# Reshaping a Nanobody Surface Against a Lygus hesperus Dehydrogenase/Reductase

The target is dehydrogenase/reductase SDR family member 11 from *Lygus hesperus*, possibly only one domain of it, and the binder is a nanobody. Both are numbered sequentially along the chains shown.

Target sequence: MSDLEGKVVIVTGASSGIGEAIVVQLVDAGLRVAGLARRIGRVEKLAQSLEGKKGALSPVKCDVSVEDEVKNAFAWVEANLGPPTALINNAGVLKQGVLTAHPVTV

Starting nanobody, the first reference: QVKLEESGGGLVQAGGSLRLSCAASGRTDSILFMGWFRQTPGKERELVAAIASLGNPTHYADSVKGRFTISRDNAKSTVYLQMNSLKPEDTAVYYCAAYTYRTFGDYWGPGTQVTVSS

Every structure and every verdict below was computed: a prediction model's view of the interface decided how each design fared, and no binding was measured in a laboratory.

## CDR3 and its greasy surroundings

The first design carried p.Ile51Ser/p.Tyr101Glu/p.Phe104Ile. It fell far behind the reference in the prediction, and the reference stayed as it was. In the reference, the binder's Tyr101 in CDR3 lay against target residues Leu4, Gln25, Leu26 and Ala29, while Phe104 met Val9, Leu31 and Ala86. Ile51, in CDR2, only grazed Ile18. With the replacements, the model found no dependable placement for the nanobody. A negative charge from Glu101 in so apolar a setting probably hurt, though the three changes cannot be separated.

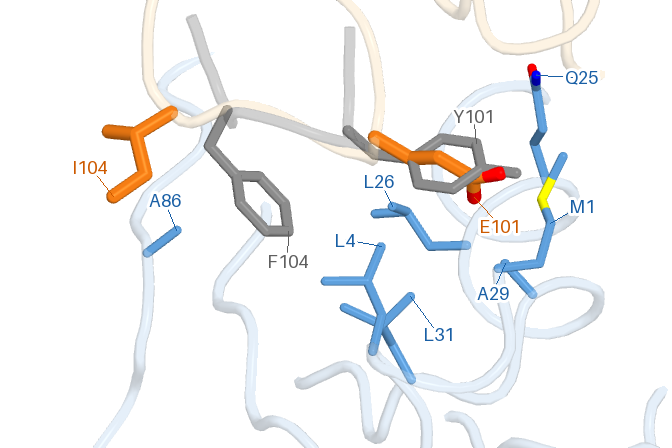
Tyr101Glu and Phe104Ile laid onto the earlier design's pose, near target residues Leu4, Leu26, Leu31 and Ala86 (old side chains gray, new ones orange, target blue). Throughout, dashed lines are the polar contacts of just the one model drawn; the text counts only contacts that most of the models share.

Next came p.Thr58Ile/p.Tyr101His, again predicted to impair binding severely, so neither replacement was kept. Thr58, in CDR2, had made only slight contact with the target's Ile18; Tyr101 had the broader contacts already described. Once more no trustworthy pose emerged. Histidine is more polar than tyrosine, which may suit Leu4 and Leu26 less well, but the pairing leaves the cause open.

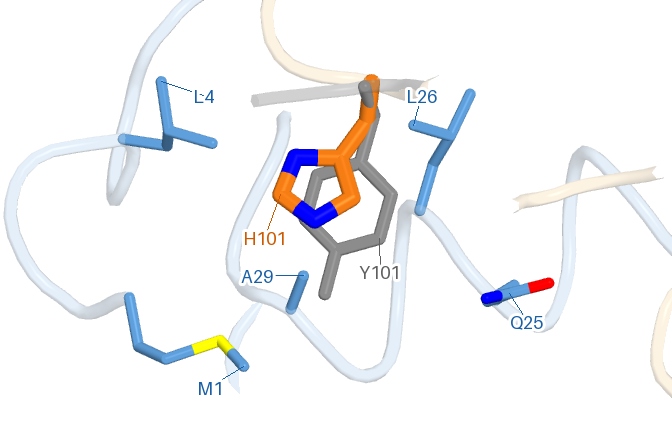
Tyr101His laid onto the earlier design's pose, with target residues Leu4, Gln25, Leu26 and Ala29.

## The far end of CDR3

p.Asp106Tyr was tested alone. It came out ahead in the prediction and became the new reference. Asp106, late in CDR3, had made no steady contact with the target; Tyr106 settled against the target's Leu94. Tyr101 lost its contact with Gln25 but kept Leu4, Leu26 and Ala29. Exchanging a charged side chain for a large aromatic one likely suited this leucine, and here the gain belongs to a single replacement.

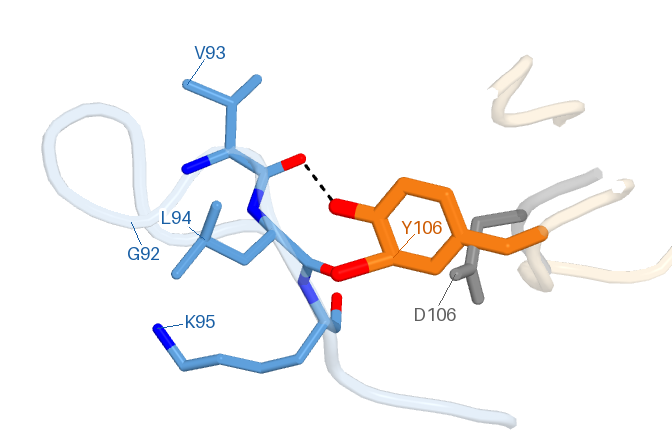
Asp106Tyr beside target residues Val93 and Leu94.

The same position changed again in p.Ile51Leu/p.Tyr106Leu. This design was predicted to bind less well than the reference, which kept Tyr106. Leu106 gave up Leu94 and only skimmed the target's Leu99, and Leu51 lost the faint touch Ile51 had made with Ile18. The binder's framework residue Leu47 gained contact with Gly97, without rescuing the score. Losing the aromatic ring may have mattered at 106, but position 51 changed too.

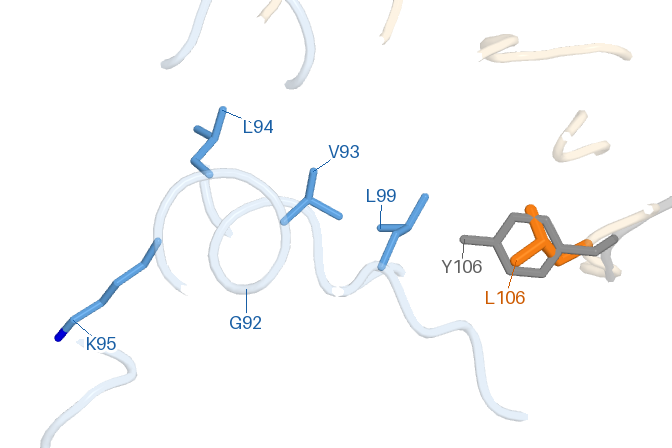
Tyr106Leu near target residues Leu94 and Leu99.

## Position 101 against the target's helices

p.Tyr101Val, a lone replacement, came out behind in the prediction and was dropped. Val101 still met the target's Leu4 and Leu26 and picked up Met1, but it let go of Ala29. The binder's neighboring Arg102 formed a salt bridge with the target's Asp3, yet that did not make up the difference. The likely reason is size: valine is apolar but much smaller than tyrosine.

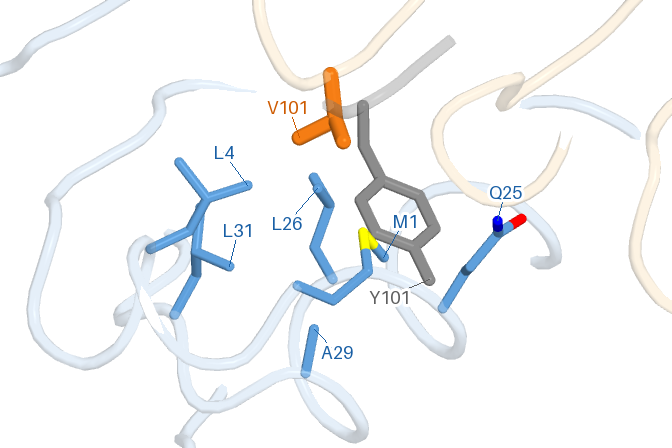
Tyr101Val among target residues Met1, Leu4, Leu26 and Ala29.

In p.Ala52Val/p.Tyr101Phe, the predicted binding was again weaker, and the reference stood. Phe101 kept all of Tyr101's contacts: Leu4, Leu26 and Ala29. Val52, in CDR2, left Ile18 for Ala21 and Ile22, and the whole pose shifted. Leu32 and Leu54 gained backbone hydrogen bonds to Gln25, but Ile31 lost its own, Phe33 came away from Ile22 and Pro57 from Gly17. The bulkier Val52 might have prompted the shift; the contacts do not prove it.

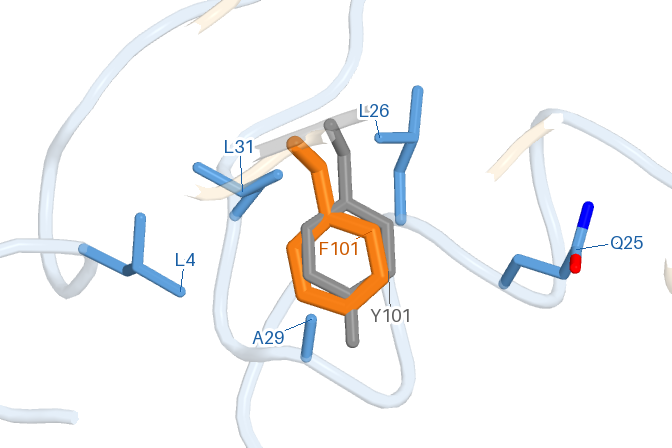
Tyr101Phe beside target residues Leu4, Leu26 and Ala29.

A design with p.Leu32Gly/p.Ser53Gly/p.Tyr101Asn ranked far behind the reference in the prediction, and none of it was carried forward. Leu32, in CDR1, had covered the target's Ile22, Gln25 and Leu26; Ser53, in CDR2, had touched Gln25 lightly. The model could not place the changed binder with confidence. Glycine has no side chain to cover an apolar surface and asparagine is polar, so lost hydrophobic contact is a plausible cause, shared among the three.

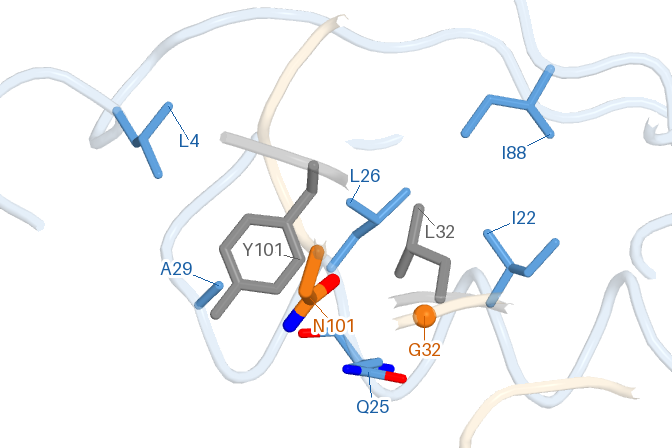
Leu32Gly and Tyr101Asn laid onto the earlier design's pose, near target residues Leu4, Ile22, Gln25 and Leu26.

p.Pro57Ala/p.Tyr101Ser followed, and it too was predicted to impair binding; the reference did not change. Ser101 merely brushed Leu4 and Leu26 and no longer reached Ala29. In CDR2, Ala57 kept the target's Gly17 but exchanged Ala21 for Ile18, while the binder's Ala52 lost Ile18. Serine is small and polar, which probably explains the thin contact at 101, though Pro57 may have contributed as well.

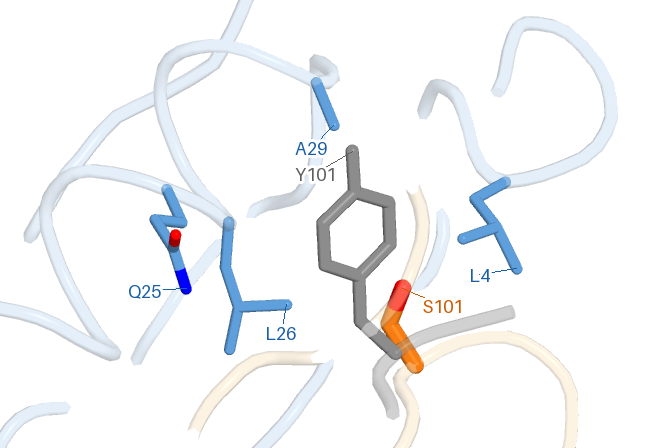
Tyr101Ser near target residues Leu4, Leu26 and Ala29.

## CDR2 over Gln25, and the 106 position again

p.Leu54Arg/p.Tyr106Phe finished level with the reference in the prediction, so it was not adopted. Leu54, in CDR2, had rested on the target's Val24. Arg54 instead met Ala21 and Gln25 and formed a salt bridge with Asp28, a pairing of opposite charges. Phe106 moved from Leu94 to Leu99. The binder's Asp29 gained a backbone hydrogen bond to Gln25, and Leu47 gained both contact and a backbone-to-backbone hydrogen bond with Gly97. Why these additions brought no predicted advantage is not clear from the contacts.

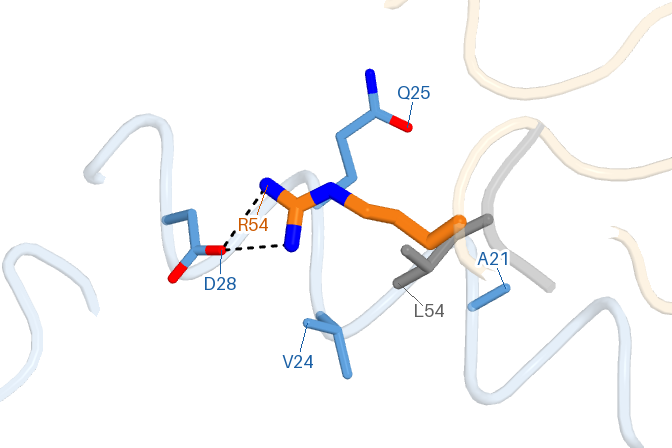
Leu54Arg with target residues Ala21, Val24, Gln25 and Asp28.

## CDR1 and CDR3 together

p.Phe33Tyr/p.Tyr101Met was predicted to improve binding, and both replacements entered the new reference. Tyr33, in CDR1, stayed against the target's Ile22 as Phe33 had. Met101 touched Met1, Leu4, Gln25 and Leu26, giving up Ala29. Elsewhere, framework residue Phe37 reached Leu99, and Leu47 gained contact and a backbone-to-backbone hydrogen bond with Gly97. Methionine's long, apolar side chain plausibly suits the surface around 101, but the two replacements were never tested apart.

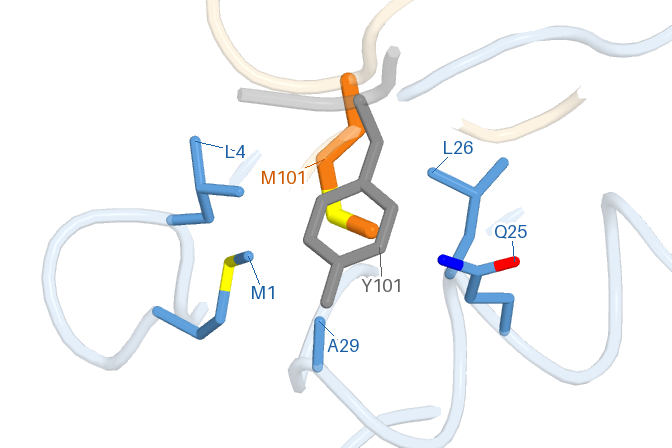
Tyr101Met surrounded by target residues Met1, Leu4, Gln25 and Leu26.

## Phe104 and its strand

In p.Leu54Ile/p.Tyr99Lys/p.Phe104Met, the predicted binding dropped far below the reference, which remained in place. Phe104 had met the target's Val9, Leu31, Thr85, Ala86 and Ile88; Met104 held only Ala86 and added Val106. Lys99 still lay along Ile88, and Ile54 traded Val24 for Ala21 and Gln25. The pose shifted, costing Phe37 its contact with Leu99 and Leu47 both its links to Gly97. Loss of the aromatic ring at 104 is a likely contributor, not an isolated one.

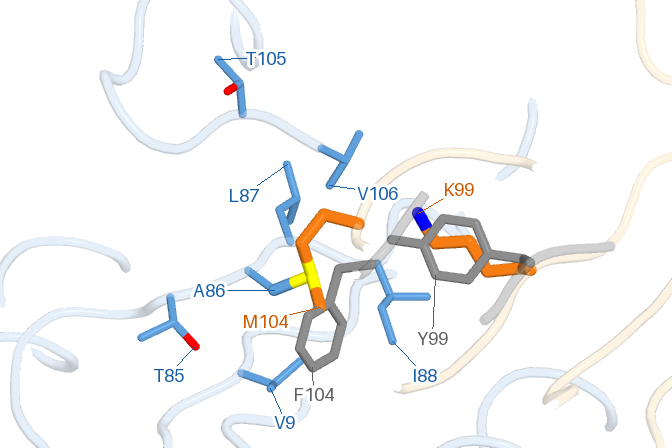
Tyr99Lys and Phe104Met beside target residues Val9, Ala86, Ile88 and Val106.

## CDR1 against the helix, and a salt bridge

p.Leu32Arg/p.Arg102Asn also came out far behind in the prediction, leaving the reference untouched. Leu32 had covered the target's Ile22, Gln25 and Leu26, while Arg102 in CDR3 had held a salt bridge with Asp3. Neither new side chain could be placed reliably. A positive charge at 32 probably fits poorly beside Ile22 and Leu26, but the removal of Arg102 is mixed into the result.

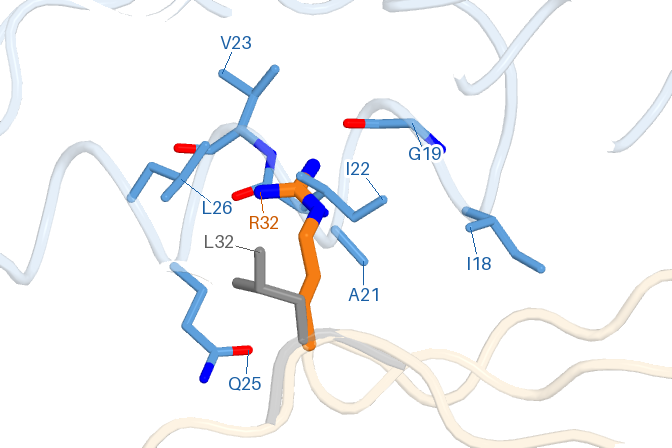
Leu32Arg laid onto the earlier design's pose, with target residues Ile22, Gln25 and Leu26.

## Phe104 revisited

The next design combined p.Asp29Ala/p.Ile51Val/p.Phe104Ile and was predicted to bind far less well; the reference held. Ile104 kept only light touches, on Ala86, Leu87 and Val104, in place of Phe104's wide contact. Ala29, in CDR1, met Met1 less firmly than Asp29 had, and Val51 touched Ile18 as slightly as Ile51. Phe37 also lost Leu99. Isoleucine is smaller than phenylalanine and lacks its ring, which may explain the weaker hold at 104.

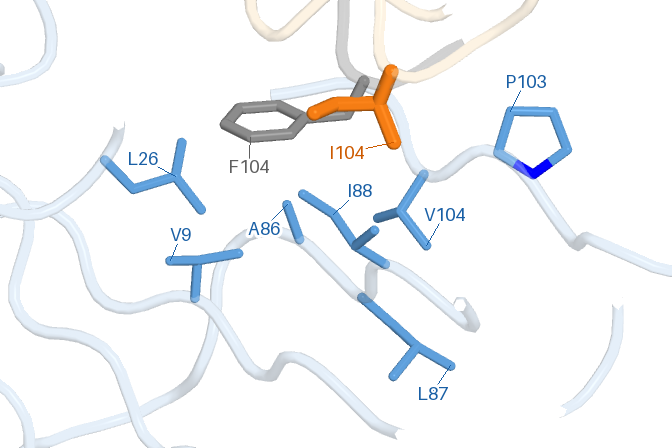
Phe104Ile near target residues Val9, Ala86, Leu87 and Val104.

## Neighbors in CDR2, with Arg102

p.Ser53Thr/p.Leu54Ile/p.Arg102Ser came out ahead in the prediction, and all three replacements passed into the new reference. Thr53 made firmer contact with the target's Gln25 than Ser53 had. Ile54 met Ala21 and Gln25 as well as Val24. Ser102 gave up the salt bridge with Asp3 and only grazed Met1, while Met101 regained Ala29. The extra methyl group of threonine may have helped at Gln25, but credit cannot be divided among the three.

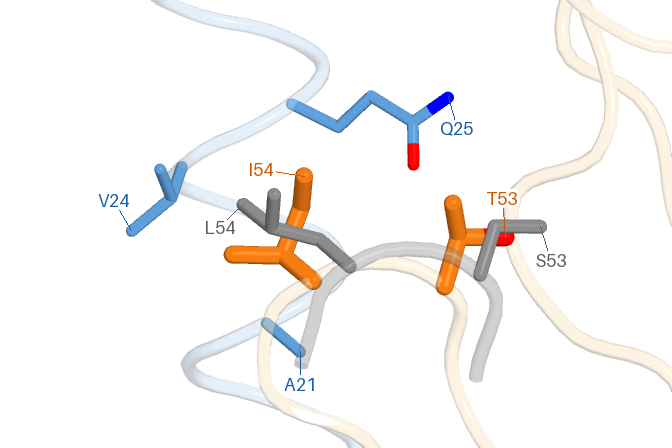
Ser53Thr and Leu54Ile over target residues Ala21, Val24 and Gln25.

## The edge of CDR1

With p.Arg27Ala/p.Ile31Trp, the prediction was for weaker binding, and the reference was kept. Ala27 lost the slight touch Arg27 had made with the target's Met1. Trp31 preserved the backbone hydrogen bond to Gln25 that Ile31 had made, yet its large side chain brought no new steady contact. The listed contacts do not fully explain the decline.

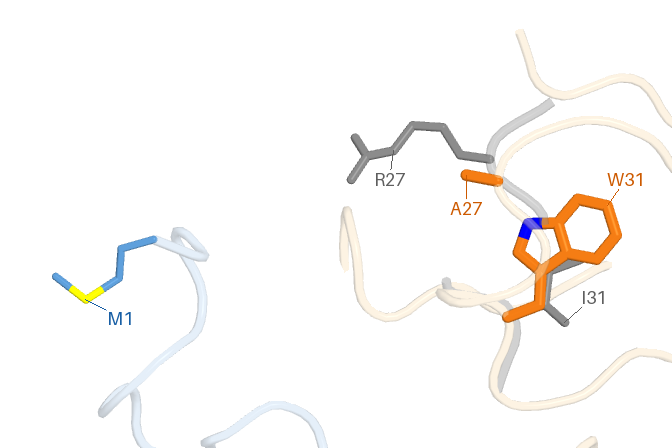
Arg27Ala and Ile31Trp near target residue Met1.

## CDR3 beside Met1 and Leu4

p.Thr100Asn/p.Met101Phe came out behind in the prediction, so Thr100 and Met101 stayed. Neither Thr100 nor Asn100 had steady contact with the target. Phe101 kept Met1, Leu4, Leu26 and Ala29 and even added Gln25. Contacts alone therefore do not account for the loss.

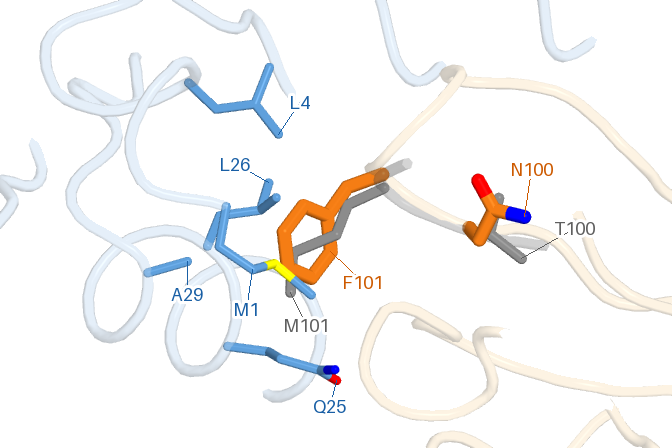
Thr100Asn and Met101Phe with target residues Met1, Leu4, Gln25, Leu26 and Ala29.

The overall best was thus the reference carrying p.Phe33Tyr/p.Ser53Thr/p.Leu54Ile/p.Tyr101Met/p.Arg102Ser/p.Asp106Tyr, predicted to bind far better than the starting nanobody.

Best design: QVKLEESGGGLVQAGGSLRLSCAASGRTDSILYMGWFRQTPGKERELVAAIATIGNPTHYADSVKGRFTISRDNAKSTVYLQMNSLKPEDTAVYYCAAYTMSTFGYYWGPGTQVTVSS

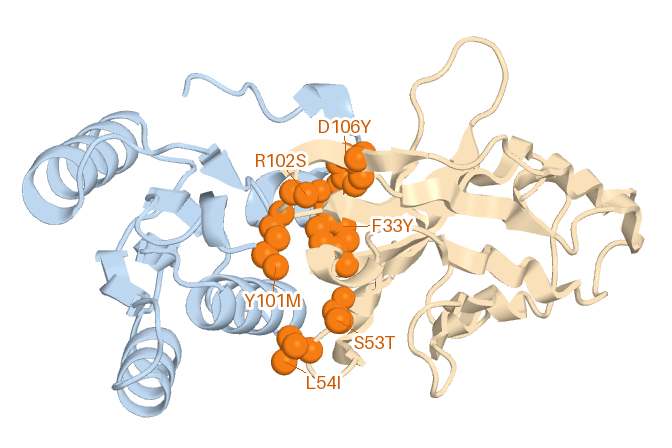
The whole final complex, with the target pale blue, the binder pale orange and the side chains that differ from the start shown as orange spheres.

## What this target wants from a binder

The predictions favored a broad, mostly apolar surface. At 101, a long apolar side chain was favored: methionine served best beside Met1, Leu4, Leu26 and Ala29, though it arrived with Tyr33. Valine fell short on its own; designs with serine, asparagine, histidine or glutamate there also lost, always alongside other changes. Phenylalanine trailed twice, also in company, despite good contacts.

Phe104 is best kept aromatic, since every design with isoleucine or methionine there fell far behind, although none tested the position alone. At 106, tyrosine has the clearest support, having beaten aspartate by itself; phenylalanine appeared in a design that drew level, leucine in one that lost.

In CDR1, Leu32 should stay apolar: glycine and arginine both featured in heavy predicted losses. In CDR2, threonine at 53 and isoleucine at 54 suited Gln25 and its neighbors within the best design, but isoleucine at 54 did not save another combination.

Finally, added salt bridges were no reliable route to a better prediction. Those to Asp3 and Asp28 appeared without a gain in two designs, and the best design did without either. The predictions favor covering the apolar patches first and avoiding charged or undersized side chains where they meet the binder.